# Side-chain swaps in a minibinder against a DUF2441 protein

The target was a DUF2441 domain-containing protein from Rhizobiaceae.

Target sequence: MPLYHLAMFPLREGSIIEPGNFGRMLHLYKYATDNGWMVARELAFEMARLRVAPEAPSRLKACYALGSLEEARRYQDTNARFNVMIEVELSEPDAPQHWGYMQHFDGFVQQEFMPAVSIRADAYWSGVGTGDRELVTASGLRVLRMVS

Starting binder: NALKKVKKDFEKFWSVLKEFASEFDSEEELEKFVDIDEVIEHYKKQFKEFLEENGEDPEDIDEFFEKQKKKMKAFIKSIKRKGVTGFRYKPPK

Computed backbone of the complex, before any changes:
């Protein structure tokens, strides 16, 4: 089953995207100049993972992919218009993984953050939701081809 | 207005690419992962398509891209490892 990843630049075929890039970027965030709400959200999601699904991969140590071209196009159109669509495969197919509903990242600006983030994080790790899902995997992603 | 958006998004992309490139000791090592000309052409194509979608002249971005291409190539020629970024990739075998 093909998987799709949105990368910020084309990568040579056969390259492996290592797990944990998102988490490593968050470790470089500076308090006053970077998106602190994203860091807070991800910490809350990690705490919920430890409670609800401790065998699932940490978002801070994972790669991300989409399960169909149609879903990847929707994600690209909404969140990553200029990113490169890449078809990928898991370099370690038996590594831990979780399919999470992306709806749980929507609409934070209209709710009190602390209660809302906890409810959404619990649902995400419980596999509850509707709509498009993302794969969170402890595996690397091997680049198969660019998708135009 | 679409022209202003694409220039802003390119600046964001360029910031990320500079961060990624700083993980490498030389242009030769970076080129194991990416083809810089391909990267530039990808964004040029995507931005031109976006301008057309929004009723603007796709040729309006050409001068901007040639200027950015020069900056990118000059930077990449002079890269030195400056520290750890958040991005890690393994080259193809």
């Amino acid at each position: 089953m093909p998987l799709y990843h949105l990368a910020m630049f084309p990568l040579r075929e056969g390259s492996i995207i290592e797990p944990g890039n998102f988490g490593r970027m968050l470790h470089l965030y500076k308090y006053a100049t970077d998106n602190g709400w994203m860091v807070a959200r991800e910490l809350a999601f990690e705490m919920a993972r430890l409670r609800v699904a401790p065998e699932a991969p940490s978002r801070l140590k994972a790669c991300y992919a989409l399960g169909s071209l149609e879903e990847a196009r929707r994600y690209q159109d909404t969140n990553a218009r200029f990113n490169v669509m890449i078809e990928v495969e898991l370099s370690e197919p038996d590594a831990p993984q979780h399919w999470g509903y992306m709806q749980h990242f929507d609409g934070f600006v209209q709710q009190e953050f602390m209660p809302a983030v906890s409810i959404r994080a619990d649902a995400y790790w419980s596999g509850v939701g509707t709509g498009d899902r993302e794969l969170v995997t402890a595996s690397g992603l091997r680049v198969l081809r660019m998708v135009s | 207005n679409a022209l202003k958006k694409v220039k802003k998004d390119f600046e964001k992309f360029w910031s990320v690419l500079k961060e990624f490139a700083s993980e490498f000791d030389s242009e030769e090592e970076l080129e194991k992962f990416v083809d810089i000309d391909e990267v530039i052409e990808h964004y040029k194509k995507q931005f031109k398509e976006f301008l057309e979608e929004n009723g603007e002249d796709p040729e309006d971005i050409d001068e901007f891209f040639e200027k950015q291409k020069k900056k990118m190539k000059a930077f990449i020629k002079s890269i030195k490892r400056k520290g750890v970024t958040g991005f890690r990739y393994k080259p193809p075998k």

All structures and binding effects described here were computed, not measured.

Round 1. The binder received E23→N + Q46→K + K90→R. E23 had no lasting contact, Q46 hydrogen-bonded to target R81, and K90 paired its backbone with target I16 while resting against E18. The variant came out ahead in the prediction and was carried forward. N23 stayed uninvolved and K46 lost the hydrogen bond, but R90 kept its contacts and also lay against target I16. Arginine's broader reach may have helped, though no swap was isolated.

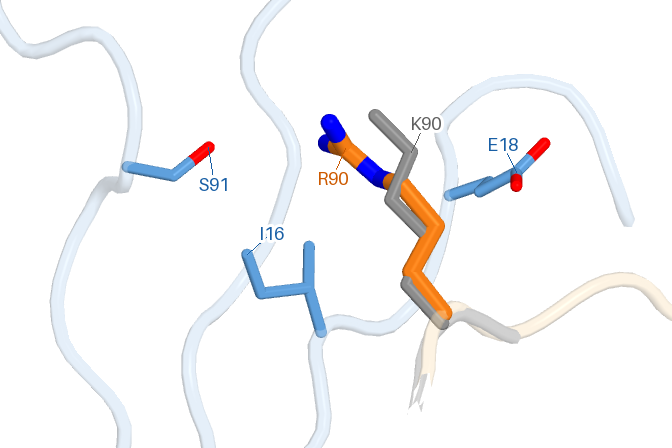
K90→R beside target I16, E18 and S91, with the old side chain gray, the new one orange and target residues blue. The close-ups each come from a single predicted structure, whose polar contacts are dashed; the description keeps to bonds found in a majority of the models.

Round 2. F20→D + F50→M + F87→L replaced three binder rings that lay against target F9, F82 and N21/M25, respectively. This was a far poorer predicted binder and was discarded. It could not be placed reliably on the target. Putting a charge beside hydrophobic target F9 may have been costly, as may losing three aromatic contacts at once.

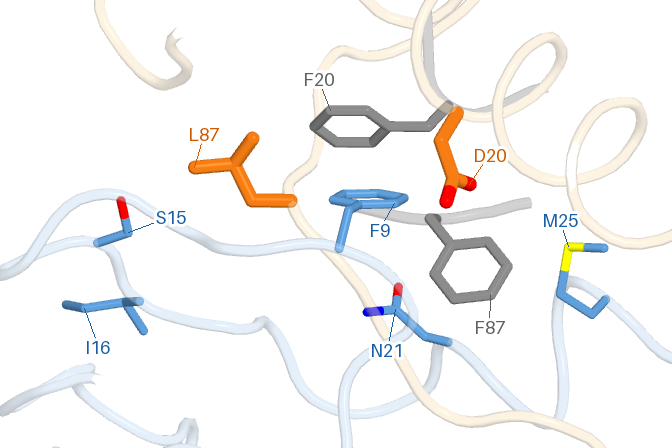
F87→L and F20→D, laid onto the earlier pose, near target F9, N21 and M25.

Round 3. In F33→L + F50→S, binder F33 had shared a backbone hydrogen bond with target R12, and F50 had leaned on target F82. The pair was predicted to be harmless but no improvement, and was not kept. L33 retained the bond and reached target L11, while S50 only grazed R81. Binder K46 now met target F82, perhaps compensating for the missing ring.

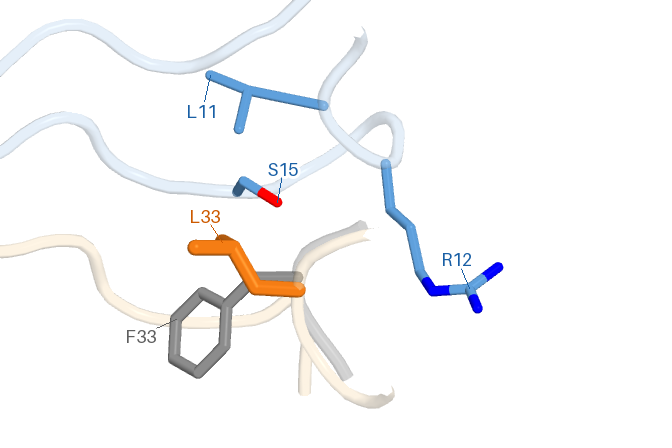
F33→L near target L11, R12 and S15.

Round 4. The swaps were D35→E + K46→D + F47→L. Binder D35 had skimmed target R12, K46 had brushed Q76, F82 and N83, and F47 had pressed against F82. The variant fell behind the best design so far in the prediction and was dropped. D46 formed a salt bridge with target R81, and L47 still met F82. However, binder H42 and Y43 lost their hydrogen bonds to the target backbone, which may have outweighed the new charge pair.

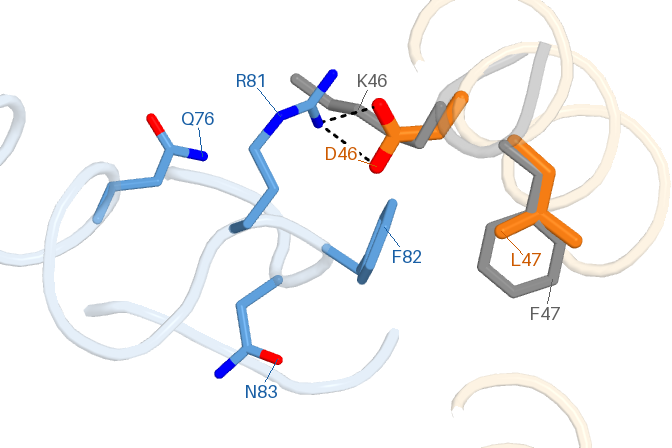
K46→D and F47→L near target Q76, R81, F82 and N83.

Round 5. K46→I + R88→W replaced the lightly engaged binder K46 and an arginine that lay against target E18 and R24, close to the latter's like charge. Predicted binding was essentially unchanged, so neither swap was retained. I46 settled against target R81 and F82, and W88 covered N21, R24 and M25 with its backbone bonds intact. Lost contacts at binder V34 and Y43 may have offset these gains.

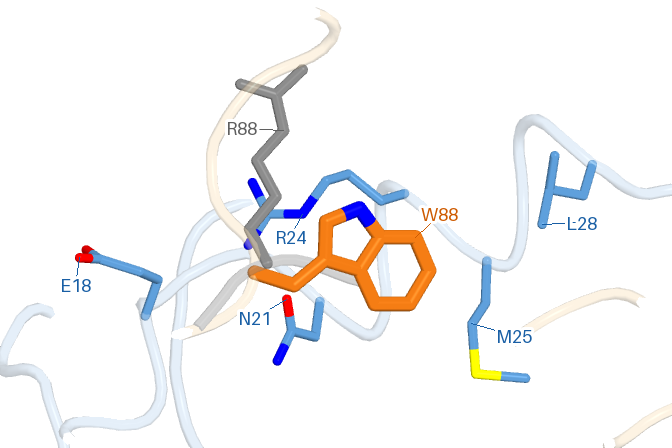
R88→W near target E18, N21, R24 and M25.

Round 6. F33→Y + R88→M altered two binder residues with backbone bonds, the first to target R12 and the second to E18 and N21. The variant came out level in the prediction and was set aside. Y33 kept its bond, but the pose shifted: M88 only brushed target F9 and N21, and binder R90 left I16 and E18. New contacts from binder Y89 and P91 to target H5 and F22 possibly compensated.

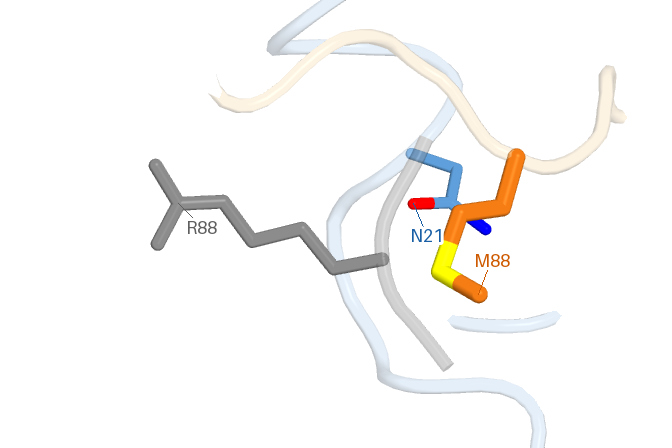
R88→M near target N21, with the old binder laid onto the new pose.

Round 7. Next came E38→S + H42→Y + R90→G. Binder E38 and H42 had rested on target P10, with H42 also touching V84 and bonding to the F82 backbone, while R90 had covered I16 and E18. The combination was predicted to be harmful and was rejected. S38 lost contact, Y42 bonded to the backbone of target N83 instead, and G90 kept only its backbone bond. Reduced side-chain coverage and glycine's flexibility were plausible causes.

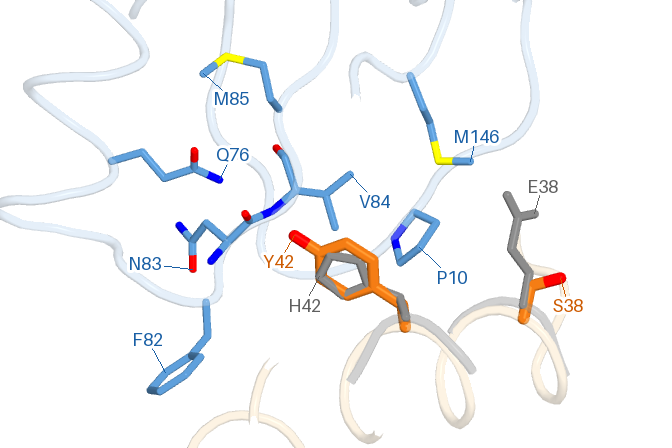
H42→Y and E38→S near target P10, F82, N83 and V84.

Round 8. E19→A + R88→M + R90→W changed a binder glutamate at the fringe of target L28 and both arginines along target I16 and E18. The prediction showed no real difference, and the variant was not adopted. A19 stayed marginal, M88 lay against target E18 and R24, and W90 against E18. Both positions lost their backbone bonds, and the contacts did not explain why this cost so little.

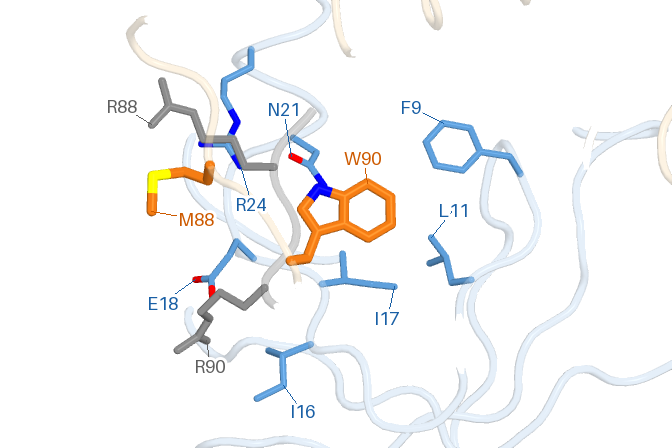
R88→M and R90→W near target I16, E18, N21 and R24.

Round 9. Before F13→M + P91→A, binder F13 had sat against target F9, and P91 had skimmed G14 and S15. The result was a better predicted binder and became the best design so far. M13 touched both target M8 and F9, A91 made no persistent contact, and binder Y89 gained target I16. Flexible methionine may have fitted the hydrophobic patch better, although removing proline could also have eased the tail into place.

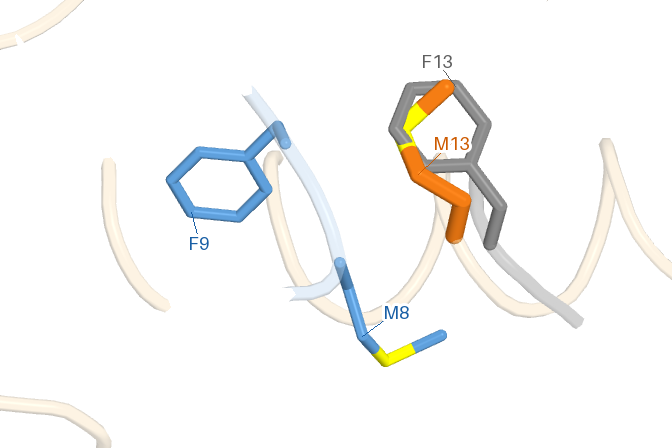
F13→M near target M8 and F9.

Round 10. K32→R + F33→A + E38→A involved binder K32, at the edge of target R12 and S15; F33, backbone-bonded to R12; and E38, resting on P10. The variant came out behind in the prediction and was discarded. All three positions kept their contacts, while binder D35 gained target R12 and Y89 lost I16. These small changes offered no clear explanation.

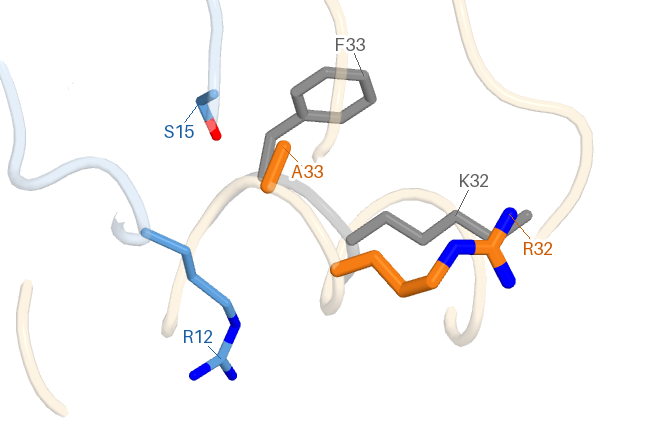
F33→A and K32→R near target R12 and S15.

Round 11. With F33→M + F50→H, the binder gave up the phenylalanine backbone-bonded to target R12 and the one that by now lay against R81 and F82. The pair was predicted to be harmful and was dropped. M33 kept the bond, H50 touched only target F82, and binder Y89 again lost target I16. Polarity at position 50 seemed an incomplete explanation, since serine had been tolerated in round 3.

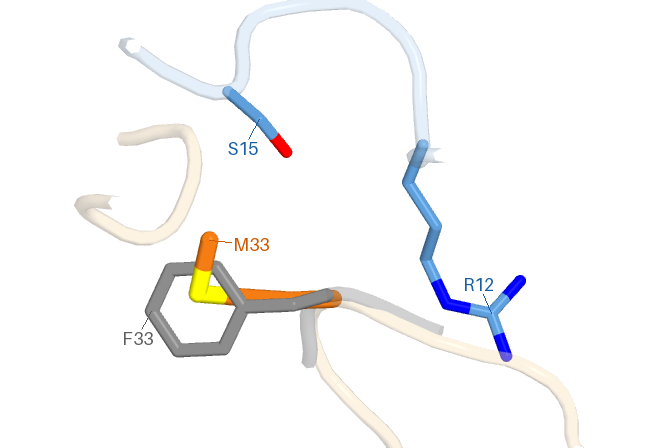
F33→M near target R12 and S15.

Round 12. K12→W + V16→L + E38→M replaced two binder residues touching target M8 and one touching P10. The swaps were predicted to be neutral and were not carried forward. W12 reached target M25 and Y29, L16 spanned M8 and M25, and M38 stayed on P10. Binder M13 lost target F9, suggesting that the added bulk traded one hydrophobic contact for others.

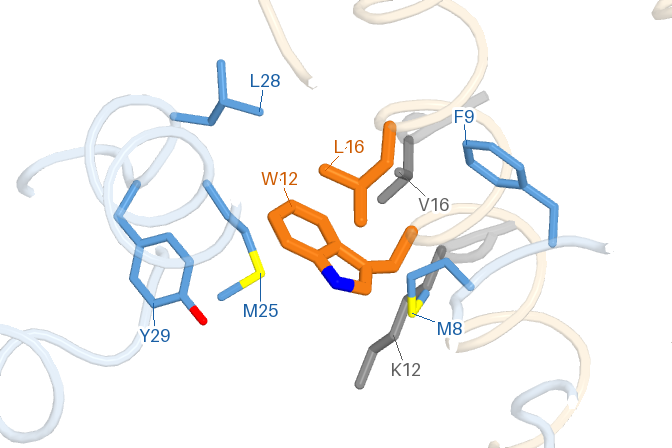
V16→L and K12→W near target M8, F9, M25 and Y29.

Round 13. The binder received F20→A + I61→V + G86→I. F20 had leaned on target F9, I61 had no lasting target contact, and G86 had offered only a backbone bond to R24. The variant came out ahead in the prediction and was kept. I86 preserved that bond and added contact with target R24 and L28, a plausible source of the gain. V61 remained uninvolved and A20 only grazed target F9, but binder F33 now reached F9, L11 and S15.

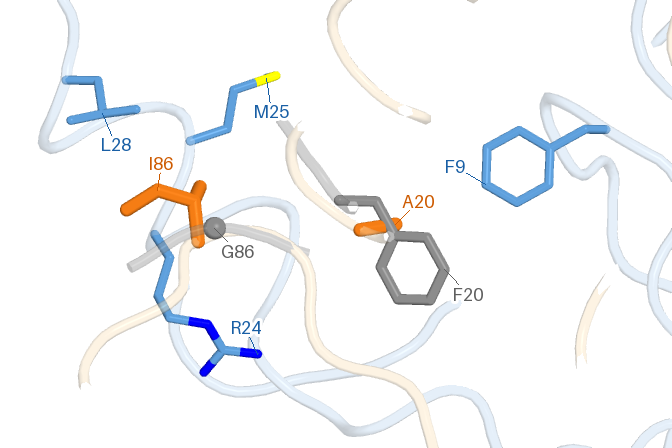
G86→I and F20→A near target F9, R24, M25 and L28.

Round 14. In D9→E + F33→A, binder D9 had touched target F82, while F33 had its new side-chain contacts and its bond to R12. The pair was predicted to be helpful and was retained. E9 stayed on target F82, and A33 kept only the backbone bond. Binder V34, D35 and Y89 gained target F9, R12 and L11, respectively, perhaps using the freed space. F33→A had also appeared in the setback of round 10, so its value may depend on the other swaps present.

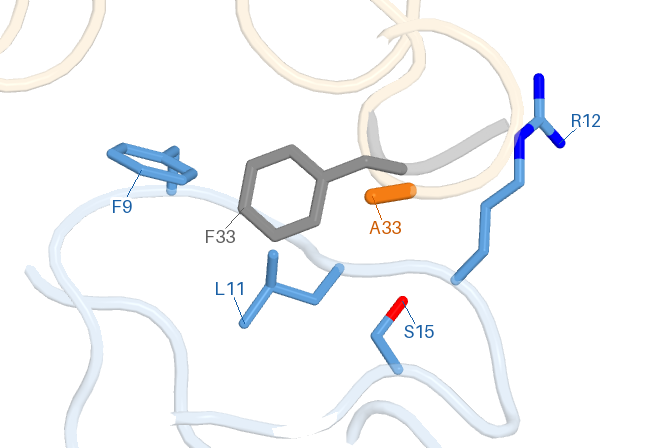
F33→A near target F9, L11, R12 and S15.

Round 15. E38→A + K93→D changed the binder glutamate on target P10 and a terminal lysine with no stable contact. Predicted binding stayed about the same, and the swaps were not kept. A38 still touched target P10, D93 remained free, and binder E31 gained a salt bridge with target R12. Neither original side chain appeared essential.

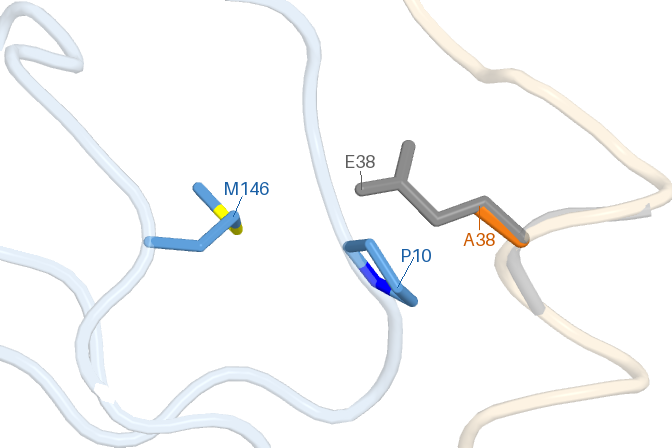
E38→A near target P10 and M146.

The best design overall came from round 14 and carried E23→N + Q46→K + K90→R + F13→M + P91→A + F20→A + I61→V + G86→I + D9→E + F33→A. It was a far better predicted binder than the starting design, with a confidently modelled interface.

Final binder: NALKKVKKEFEKMWSVLKEAASNFDSEEELEKAVDIDEVIEHYKKKFKEFLEENGEDPEDVDEFFEKQKKKMKAFIKSIKRKGVTIFRYRAPK

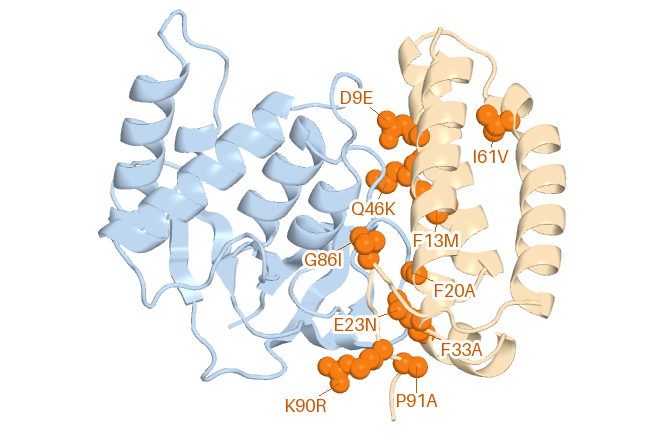
The final complex, with the target pale blue, the binder pale orange and side chains that differ from the start as orange spheres.

The predictions favored hydrophobic cover for target M8, F9 and P10, supplied by binder M13, V16, L17, V34 and V39, and for target F82, supplied by V6, F47 and F50. Binder H42 and Y43 added hydrogen bonds to the target backbone, while acidic D35 and E53 paired with target R12 and R81. Position 33 bonded to target R12 through its backbone with every side chain tried, and alanine sufficed in the final setting.

In the binder's tail, the predictions favored nonpolar I86 and F87 against target R24, M25 and L28, and Y89 against F9, L11 and I17. R88 and R90 ran along target I16 and E18 through backbone bonds, with R90 also forming a salt bridge to E18, though both positions tolerated other large side chains.

Because swaps always came in groups, the warnings are tentative. The predictions disfavored removing several interface rings while placing a charge beside target F9, shrinking binder positions 38 and 90 together with H42→Y, and gaining a salt bridge at the expense of the H42 and Y43 hydrogen bonds. Extra bulk at binder positions 12, 16 and 88 brought no predicted benefit in the combinations tried.